# Editing a minibinder against a TIGR04076 family protein

The starting design was a 70-residue minibinder with three helices, two of which lay against its target, a TIGR04076 family protein from the Terrabacteria group. Every structure and effect described here was predicted, and none rests on a binding measurement.

Target sequence: MPNLAKKARITVLKKISCSDIAEQYMGDDYKEMDMMPCPYLQEGQEFISDDWGKCPEGFCGWAWADIHQYLVQIMSGGNFTTYAKDEGVAIACCTDGFRPVVFKIERIEE

Starting binder: PRSLPAKVEAVLAIVQATPDPELRRQMAGSEHEMWRDYGKEYGPQMMNAAQRVRFDELLDEFEAVANRPN

Computed backbone of the complex, before any changes:
């Protein structure tokens, strides 16, 4: 089917390391792996969503489910301007409590 | 933290509230395909049996919305 929704850009804005929480609660095997902050995404990395039904190549599947409702609102013309400064922009994060990643989701107007 | 079915249900609410019937049908179809494939890949690690039943019910709801004429 043709996609009637707008495109969106997803940008990795910030990687967070909750080192104090990880020291207290992270499993011993994971502590030894030096996997903080998130090793799979890089700050500044961008992804394009032309079809919100597919997770973009290289994006994190867990984060995809975490941010998807914001993406759908942005791609369908919605805004979060009672909370965020600009129309067509959402800020959302994955739910990893030790090493969360913050994303910007921008509607692309064409 | 919300369960996977709860996250999917929040998306269904957005789709159902979309007033343009053609956009709503397209959104529902796209979400149906995506969540079906997602559930195959991530479902075993994200859902227990009861959550899987609810997830499958939500897939049926997306399909129903995708086929609603208005």

The binder's first helix followed a target helix, with Lys7 forming a salt bridge to target Asp66, and Val11 and Ile14 covering target His68, Gln69 and Gln73. Its second helix began at the target's N-terminal loop, where binder Gln26 hydrogen-bonded to the backbone of target Pro2 and Leu4. Farther along, binder Glu31 hydrogen-bonded to target His68, and a row of methionines and aromatic side chains reached as far as target Gly61 and Trp62.

Each candidate was made by editing the best binder so far, called the template.

1. Met34→Asp replaced a side chain that rested against target Gly53, Trp64 and His68. The predicted hold on the target was about as tight as before. Asp34 met target Lys54 and Trp64, and binder Trp35 also picked up Trp64. These contacts, perhaps helped by the lysine's opposite charge, may have offset the loss of methionine.

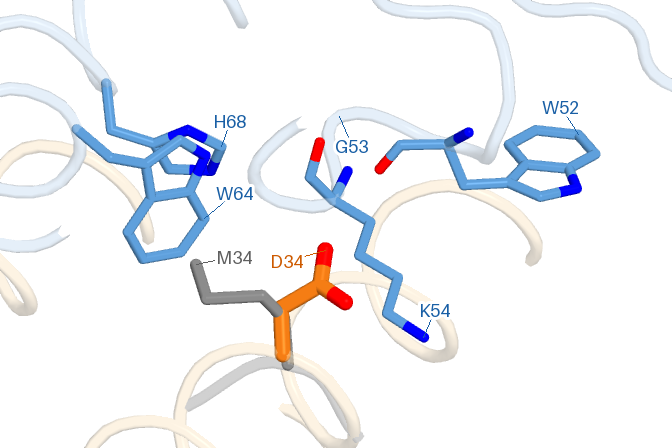
Met34→Asp near target Gly53, Lys54, Trp64 and His68, with the old side chain in gray, the new one in orange and target residues in blue. Dashes in these pictures mark polar contacts in a single prediction; the text follows the consensus of the predictions, so the two can differ.

2. Met27→Ala shortened a residue that lay against target Trp52 and Ser76. If tested, this candidate should come out behind the template. It could not be placed reliably on the target, possibly because alanine's methyl group cannot fill the space beside the tryptophan ring.

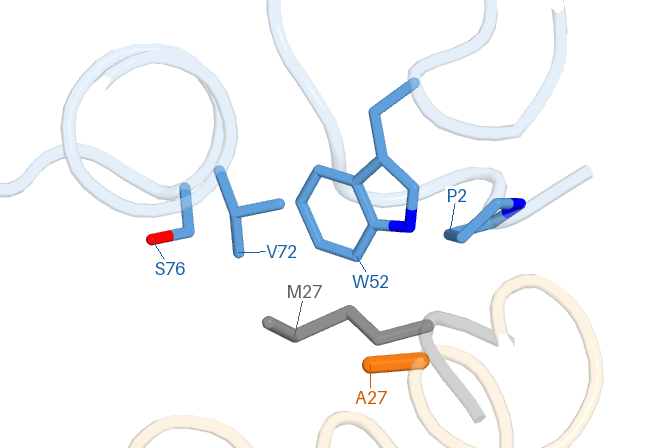
Met27→Ala with target Pro2, Trp52, Val72 and Ser76.

3. Arg2→Lys and Glu22→Asp came together. The arginine had grazed target Gln69, and the glutamate had leaned on target Leu4. The pair was predicted to leave the binder about equally potent. Lys2 had no lasting contact and Asp22 only brushed Leu4, suggesting that neither original contact contributed much.

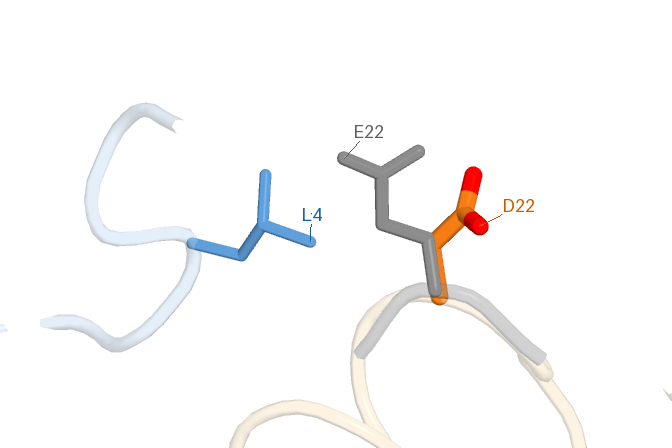
Glu22→Asp beside target Leu4.

4. Gln51→Glu added a negative charge to the third helix, at a position with no regular contact with the target. Modelled engagement persisted essentially unchanged. The glutamate found no partner either, probably because it was too far from the interface.

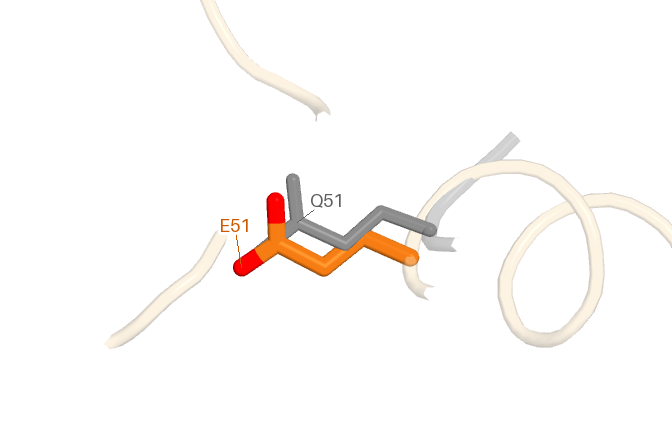
Gln51→Glu, with no target residue near enough to draw.

5. Gln45→Met altered a residue late in the second helix that had no consistent target partner. Following the edit, the complex was predicted to be about equally stable. Met45 skimmed target Trp62, apparently too lightly to bury much nonpolar surface.

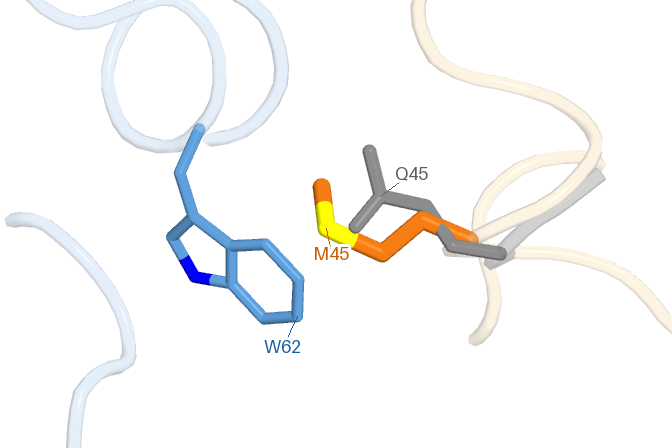
Gln45→Met near target Trp62.

6. Leu4→Lys was paired with Tyr38→Phe. The binder's Leu4 had just reached target Ala65, while its Tyr38 covered target Gly61 and Ala65 and hydrogen-bonded to the Gly61 backbone. The computed binding outlook was negative, and no dependable bound arrangement emerged. Phenylalanine lacks the hydroxyl needed for that bond, a plausible cause, although the lysine could also have been responsible.

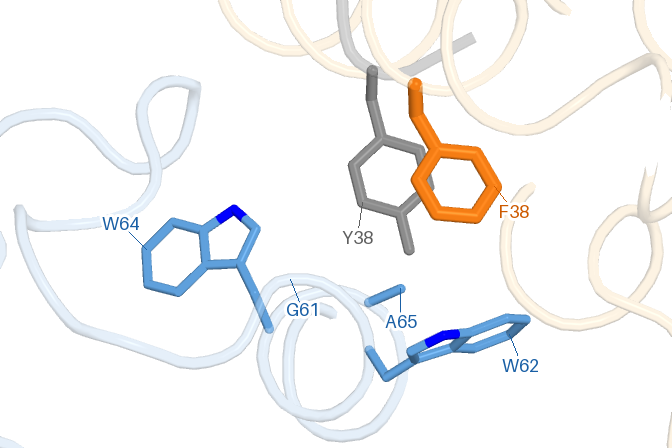
Tyr38→Phe with target Gly61, Trp62, Trp64 and Ala65.

7. Ile14→Asn put a polar amide where isoleucine had nestled against target Gln69 and Gln73. The predicted hold was looser, and the binder's placement became uncertain. Glutamines have nonpolar stems beneath their polar tips, and isoleucine probably suited those stems better.

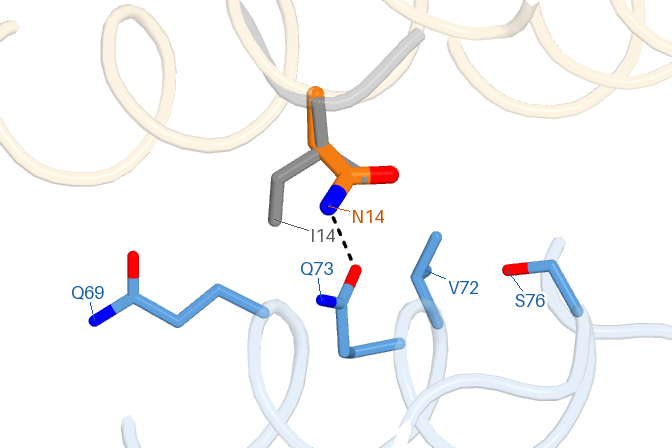
Ile14→Asn with target Gln69, Val72, Gln73 and Ser76.

8. Leu23→Met exchanged one hydrophobic residue for another against target Leu4. In a test, this candidate would be expected to finish roughly level with the template. Methionine kept the contact, so either shape seemed to serve.

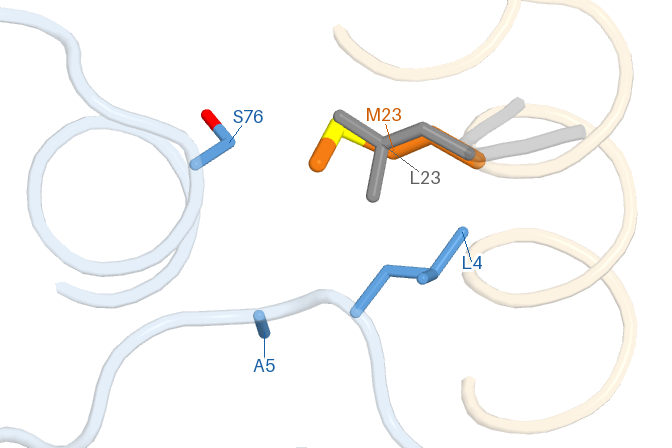
Leu23→Met with target Leu4, Ala5 and Ser76.

9. Ser30→Gly came with Gln45→Glu. The serine had lightly touched target Asp51, Trp52 and Gly53, while the glutamine had no settled contact. The edits were predicted to make the binder more potent, and both entered the template. Gly30 grazed target Trp52, and Glu45 grazed target Trp62. Such faint contacts do not explain the gain, and neither edit can be credited alone.

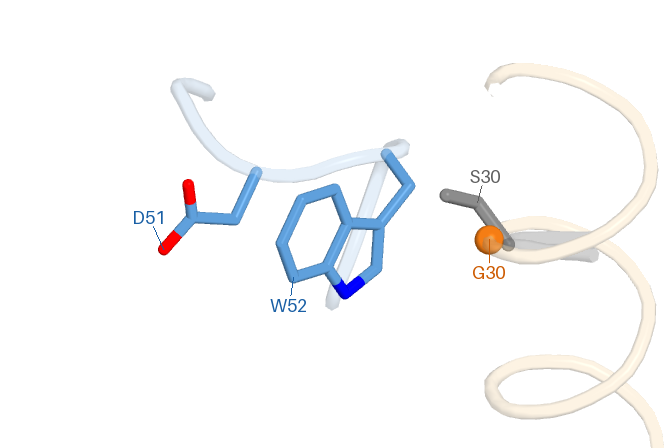
Ser30→Gly beside target Asp51 and Trp52.

10. Ile14→Met changed a residue that now sat against target Gln69, Val72 and Gln73. Predicted engagement waned sharply, leaving no trustworthy picture of the complex. Taken with the asparagine result, this suggested that the site needed isoleucine's compact, branched shape as well as its nonpolar character.

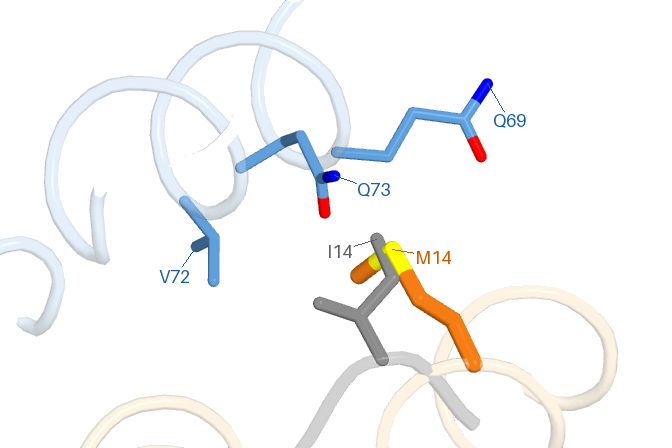
Ile14→Met with target Gln69, Val72 and Gln73.

11. Met34→Ile introduced a branched side chain where methionine lay against target Trp64 and His68. Afterward, the modelled complex was far less stable, and its contacts could not be assigned with confidence. Since aspartate had been tolerated on the earlier template, methionine itself was probably dispensable. Isoleucine's branch next to the backbone may instead have crowded the site.

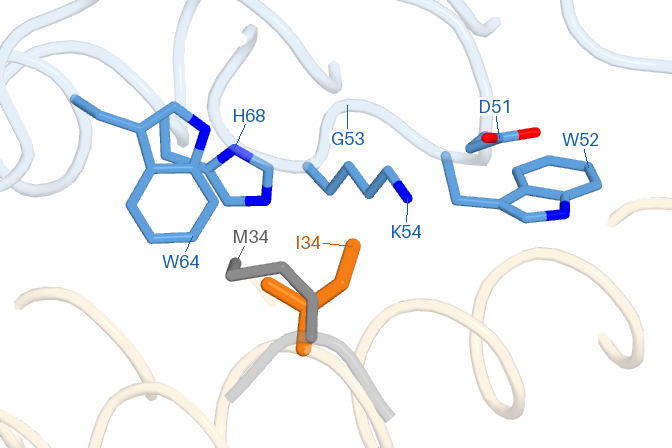
Met34→Ile with target Trp52, Gly53, Lys54, Trp64 and His68.

12. Lys7→Thr replaced the residue that touched target Ala65 and formed the salt bridge with target Asp66. The predicted binding outlook was neutral. Thr7 kept only a glancing contact with Ala65. The bridge may have been worth little, as is common when water competes for both charges.

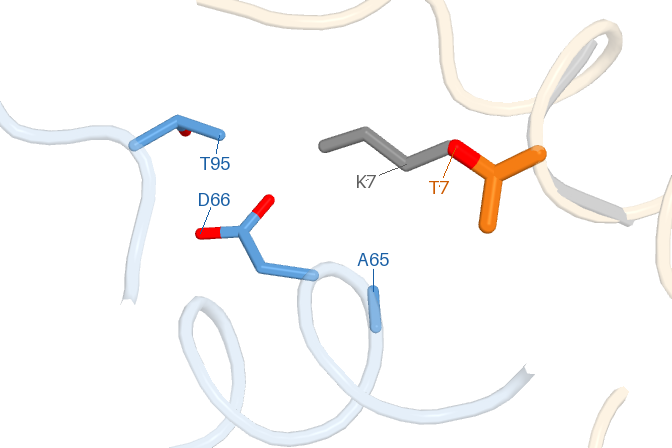
Lys7→Thr with target Ala65, Asp66 and Thr95.

13. Thr18→Ile edited the loop between the first two helices, where threonine had no persistent target contact. The computed hold was tighter, and the edit was carried forward. Ile18 settled against target Ser76, as did binder Leu23, while binder Val11 and Met27 gained contact with target Val72. The added nonpolar bulk may have helped this whole edge of the interface close up.

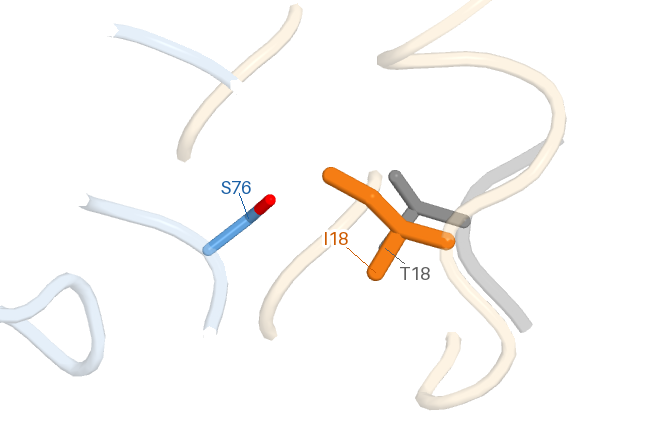
Thr18→Ile beside target Ser76.

14. Met46→Arg put a charged residue where methionine rested on target Trp62. If tested, it should come out about even with the template. Arg46 still lay against the ring, though binder Val11 lost touch with target Val72. Arginine's long stem and flat tip can both cover an aromatic surface, which may explain the tolerance.

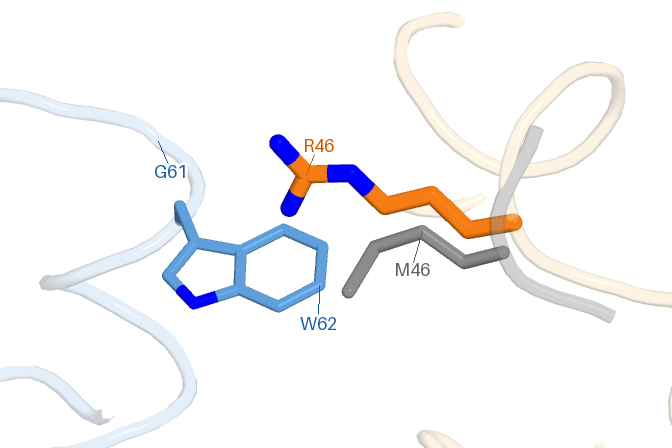
Met46→Arg with target Gly61 and Trp62.

15. Leu23→Met was tried on the newer template, where leucine contacted target Leu4, Ala5 and Ser76. Predicted potency stayed about the same. Met23 kept Leu4 and Ser76 but gave up Ala5, evidently a minor contact.

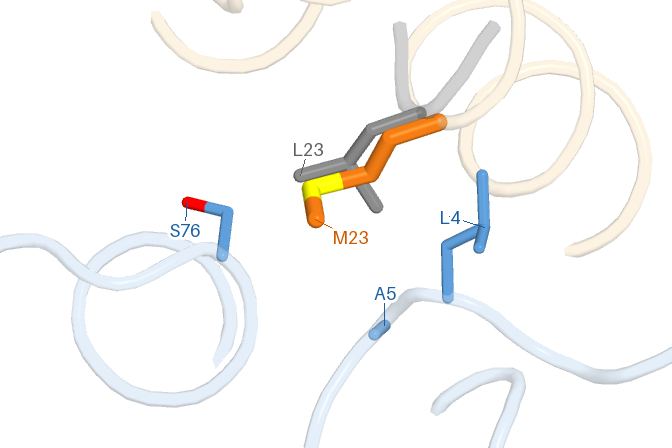
Leu23→Met beside target Leu4, Ala5 and Ser76.

16. Pro1→Ser changed the binder's first residue, which had no sustained contact with the target. Modelled engagement intensified, and this candidate became the template. Ser1 only just reached target Thr95, too slight a contact to account for the result, though a more flexible chain end might have helped.

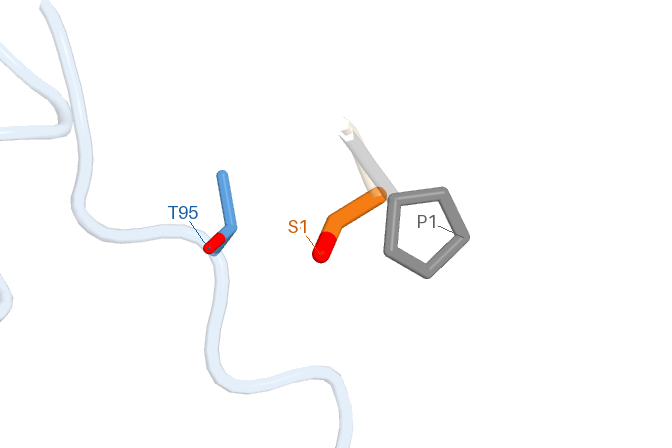
Pro1→Ser near target Thr95.

17. Tyr38→Trp enlarged the residue that covered target Gly61, Trp64 and Ala65 and hydrogen-bonded to the Gly61 backbone. The resulting complex was predicted to be less stable. Trp38 preserved the bond and the Gly61 and Ala65 contacts but lost Trp64, and binder Lys7 slipped off target Ala65. The larger ring probably fitted less neatly.

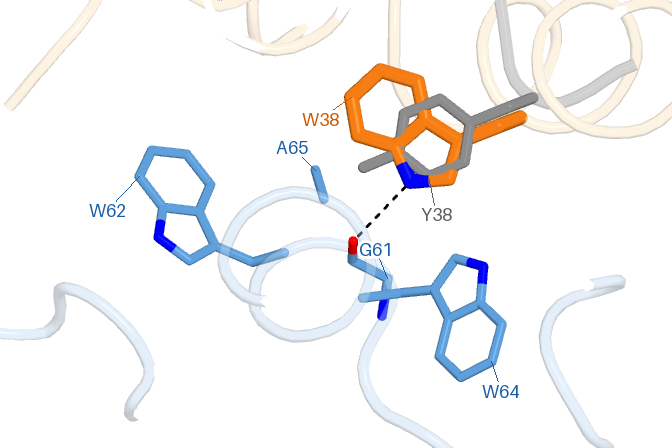
Tyr38→Trp with target Gly61, Trp62, Trp64 and Ala65.

18. Ile18→Tyr placed an aromatic ring where isoleucine met target Ser76. The computed binding outlook was strongly negative. Tyr18 still reached Ser76, but binder Leu23 no longer did. Binder Ile14 also lost target Gln73, and binder Gln26 lost its hydrogen bond to target Pro2. The ring may have propped the surfaces apart at its neighbors' expense.

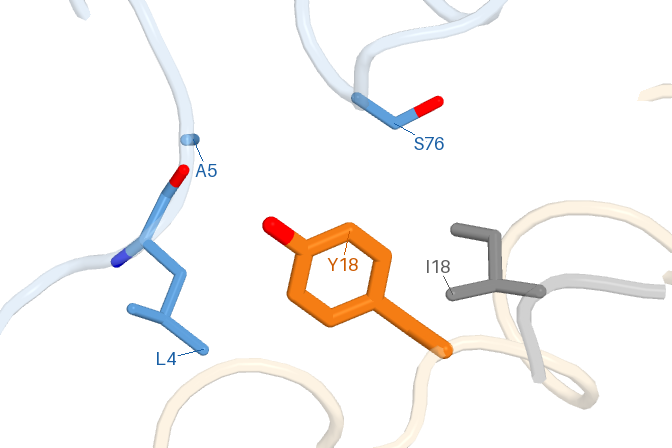
Ile18→Tyr with target Leu4, Ala5 and Ser76.

19. Tyr38→Met substituted a flexible chain for the ring that lay across target Gly61, Trp64 and Ala65 and bonded to the Gly61 backbone. The predicted hold was much looser. Met38 touched the same residues without the hydrogen bond, and binder Met27 lost contact with target Ala5. Together with the phenylalanine and tryptophan candidates, this pointed to a need for both a well-sized ring and a hydrogen-bond donor.

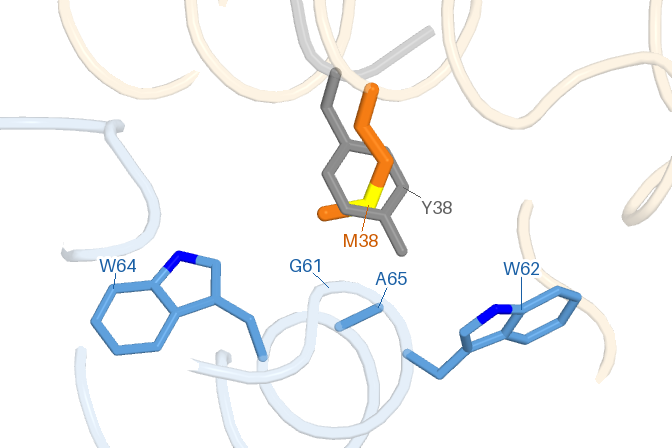
Tyr38→Met with target Gly61, Trp62, Trp64 and Ala65.

The best design overall was candidate 16, which carried Pro1→Ser, Thr18→Ile, Ser30→Gly and Gln45→Glu. It was predicted to bind far better than the starting design, with a confidently modelled interface.

Final binder: SRSLPAKVEAVLAIVQAIPDPELRRQMAGGEHEMWRDYGKEYGPEMMNAAQRVRFDELLDEFEAVANRPN

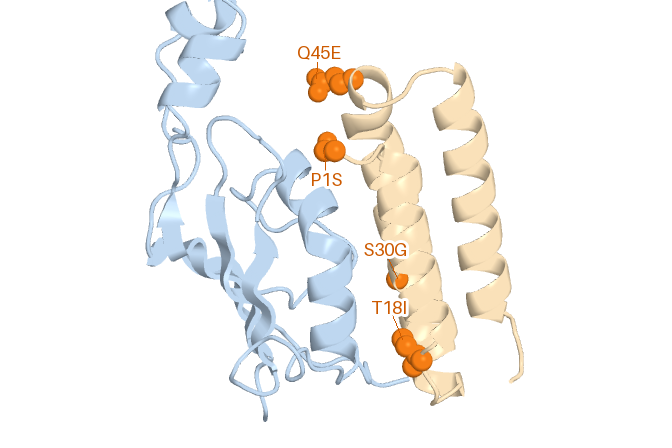
The final complex, with the target in pale blue, the binder in pale orange and side chains that differ from the start as orange spheres.

Against this target, the predictions favored closely fitted side chains along the stretch from target Gly61 to Ser76. On the binder, that meant tyrosine at 38 to cover the start of the target helix and bond to its backbone, isoleucine at 14 against target Gln69, Val72 and Gln73, methionine at 27 reaching target Trp52, and isoleucine at 18 beside target Ser76. They also favored binder Ser1 and the pairing of Gly30 with Glu45, for reasons the contacts left unclear. The hydrogen bonds from binder Gln26 and Glu31 and the packing of Val11, Trp35 and Tyr42 remained in the final model, but no edit probed those residues directly.

Binder positions 2, 7, 22, 23, 46 and 51 accepted the substitutions tried, including some changes of charge. The predictions argued against shrinking position 27 to alanine, putting isoleucine at 34 or a bulky ring at 18, and replacing Ile14 or Tyr38. At these sites, being hydrophobic was not enough, and the favored side chain was the one whose size and shape appeared to match the target.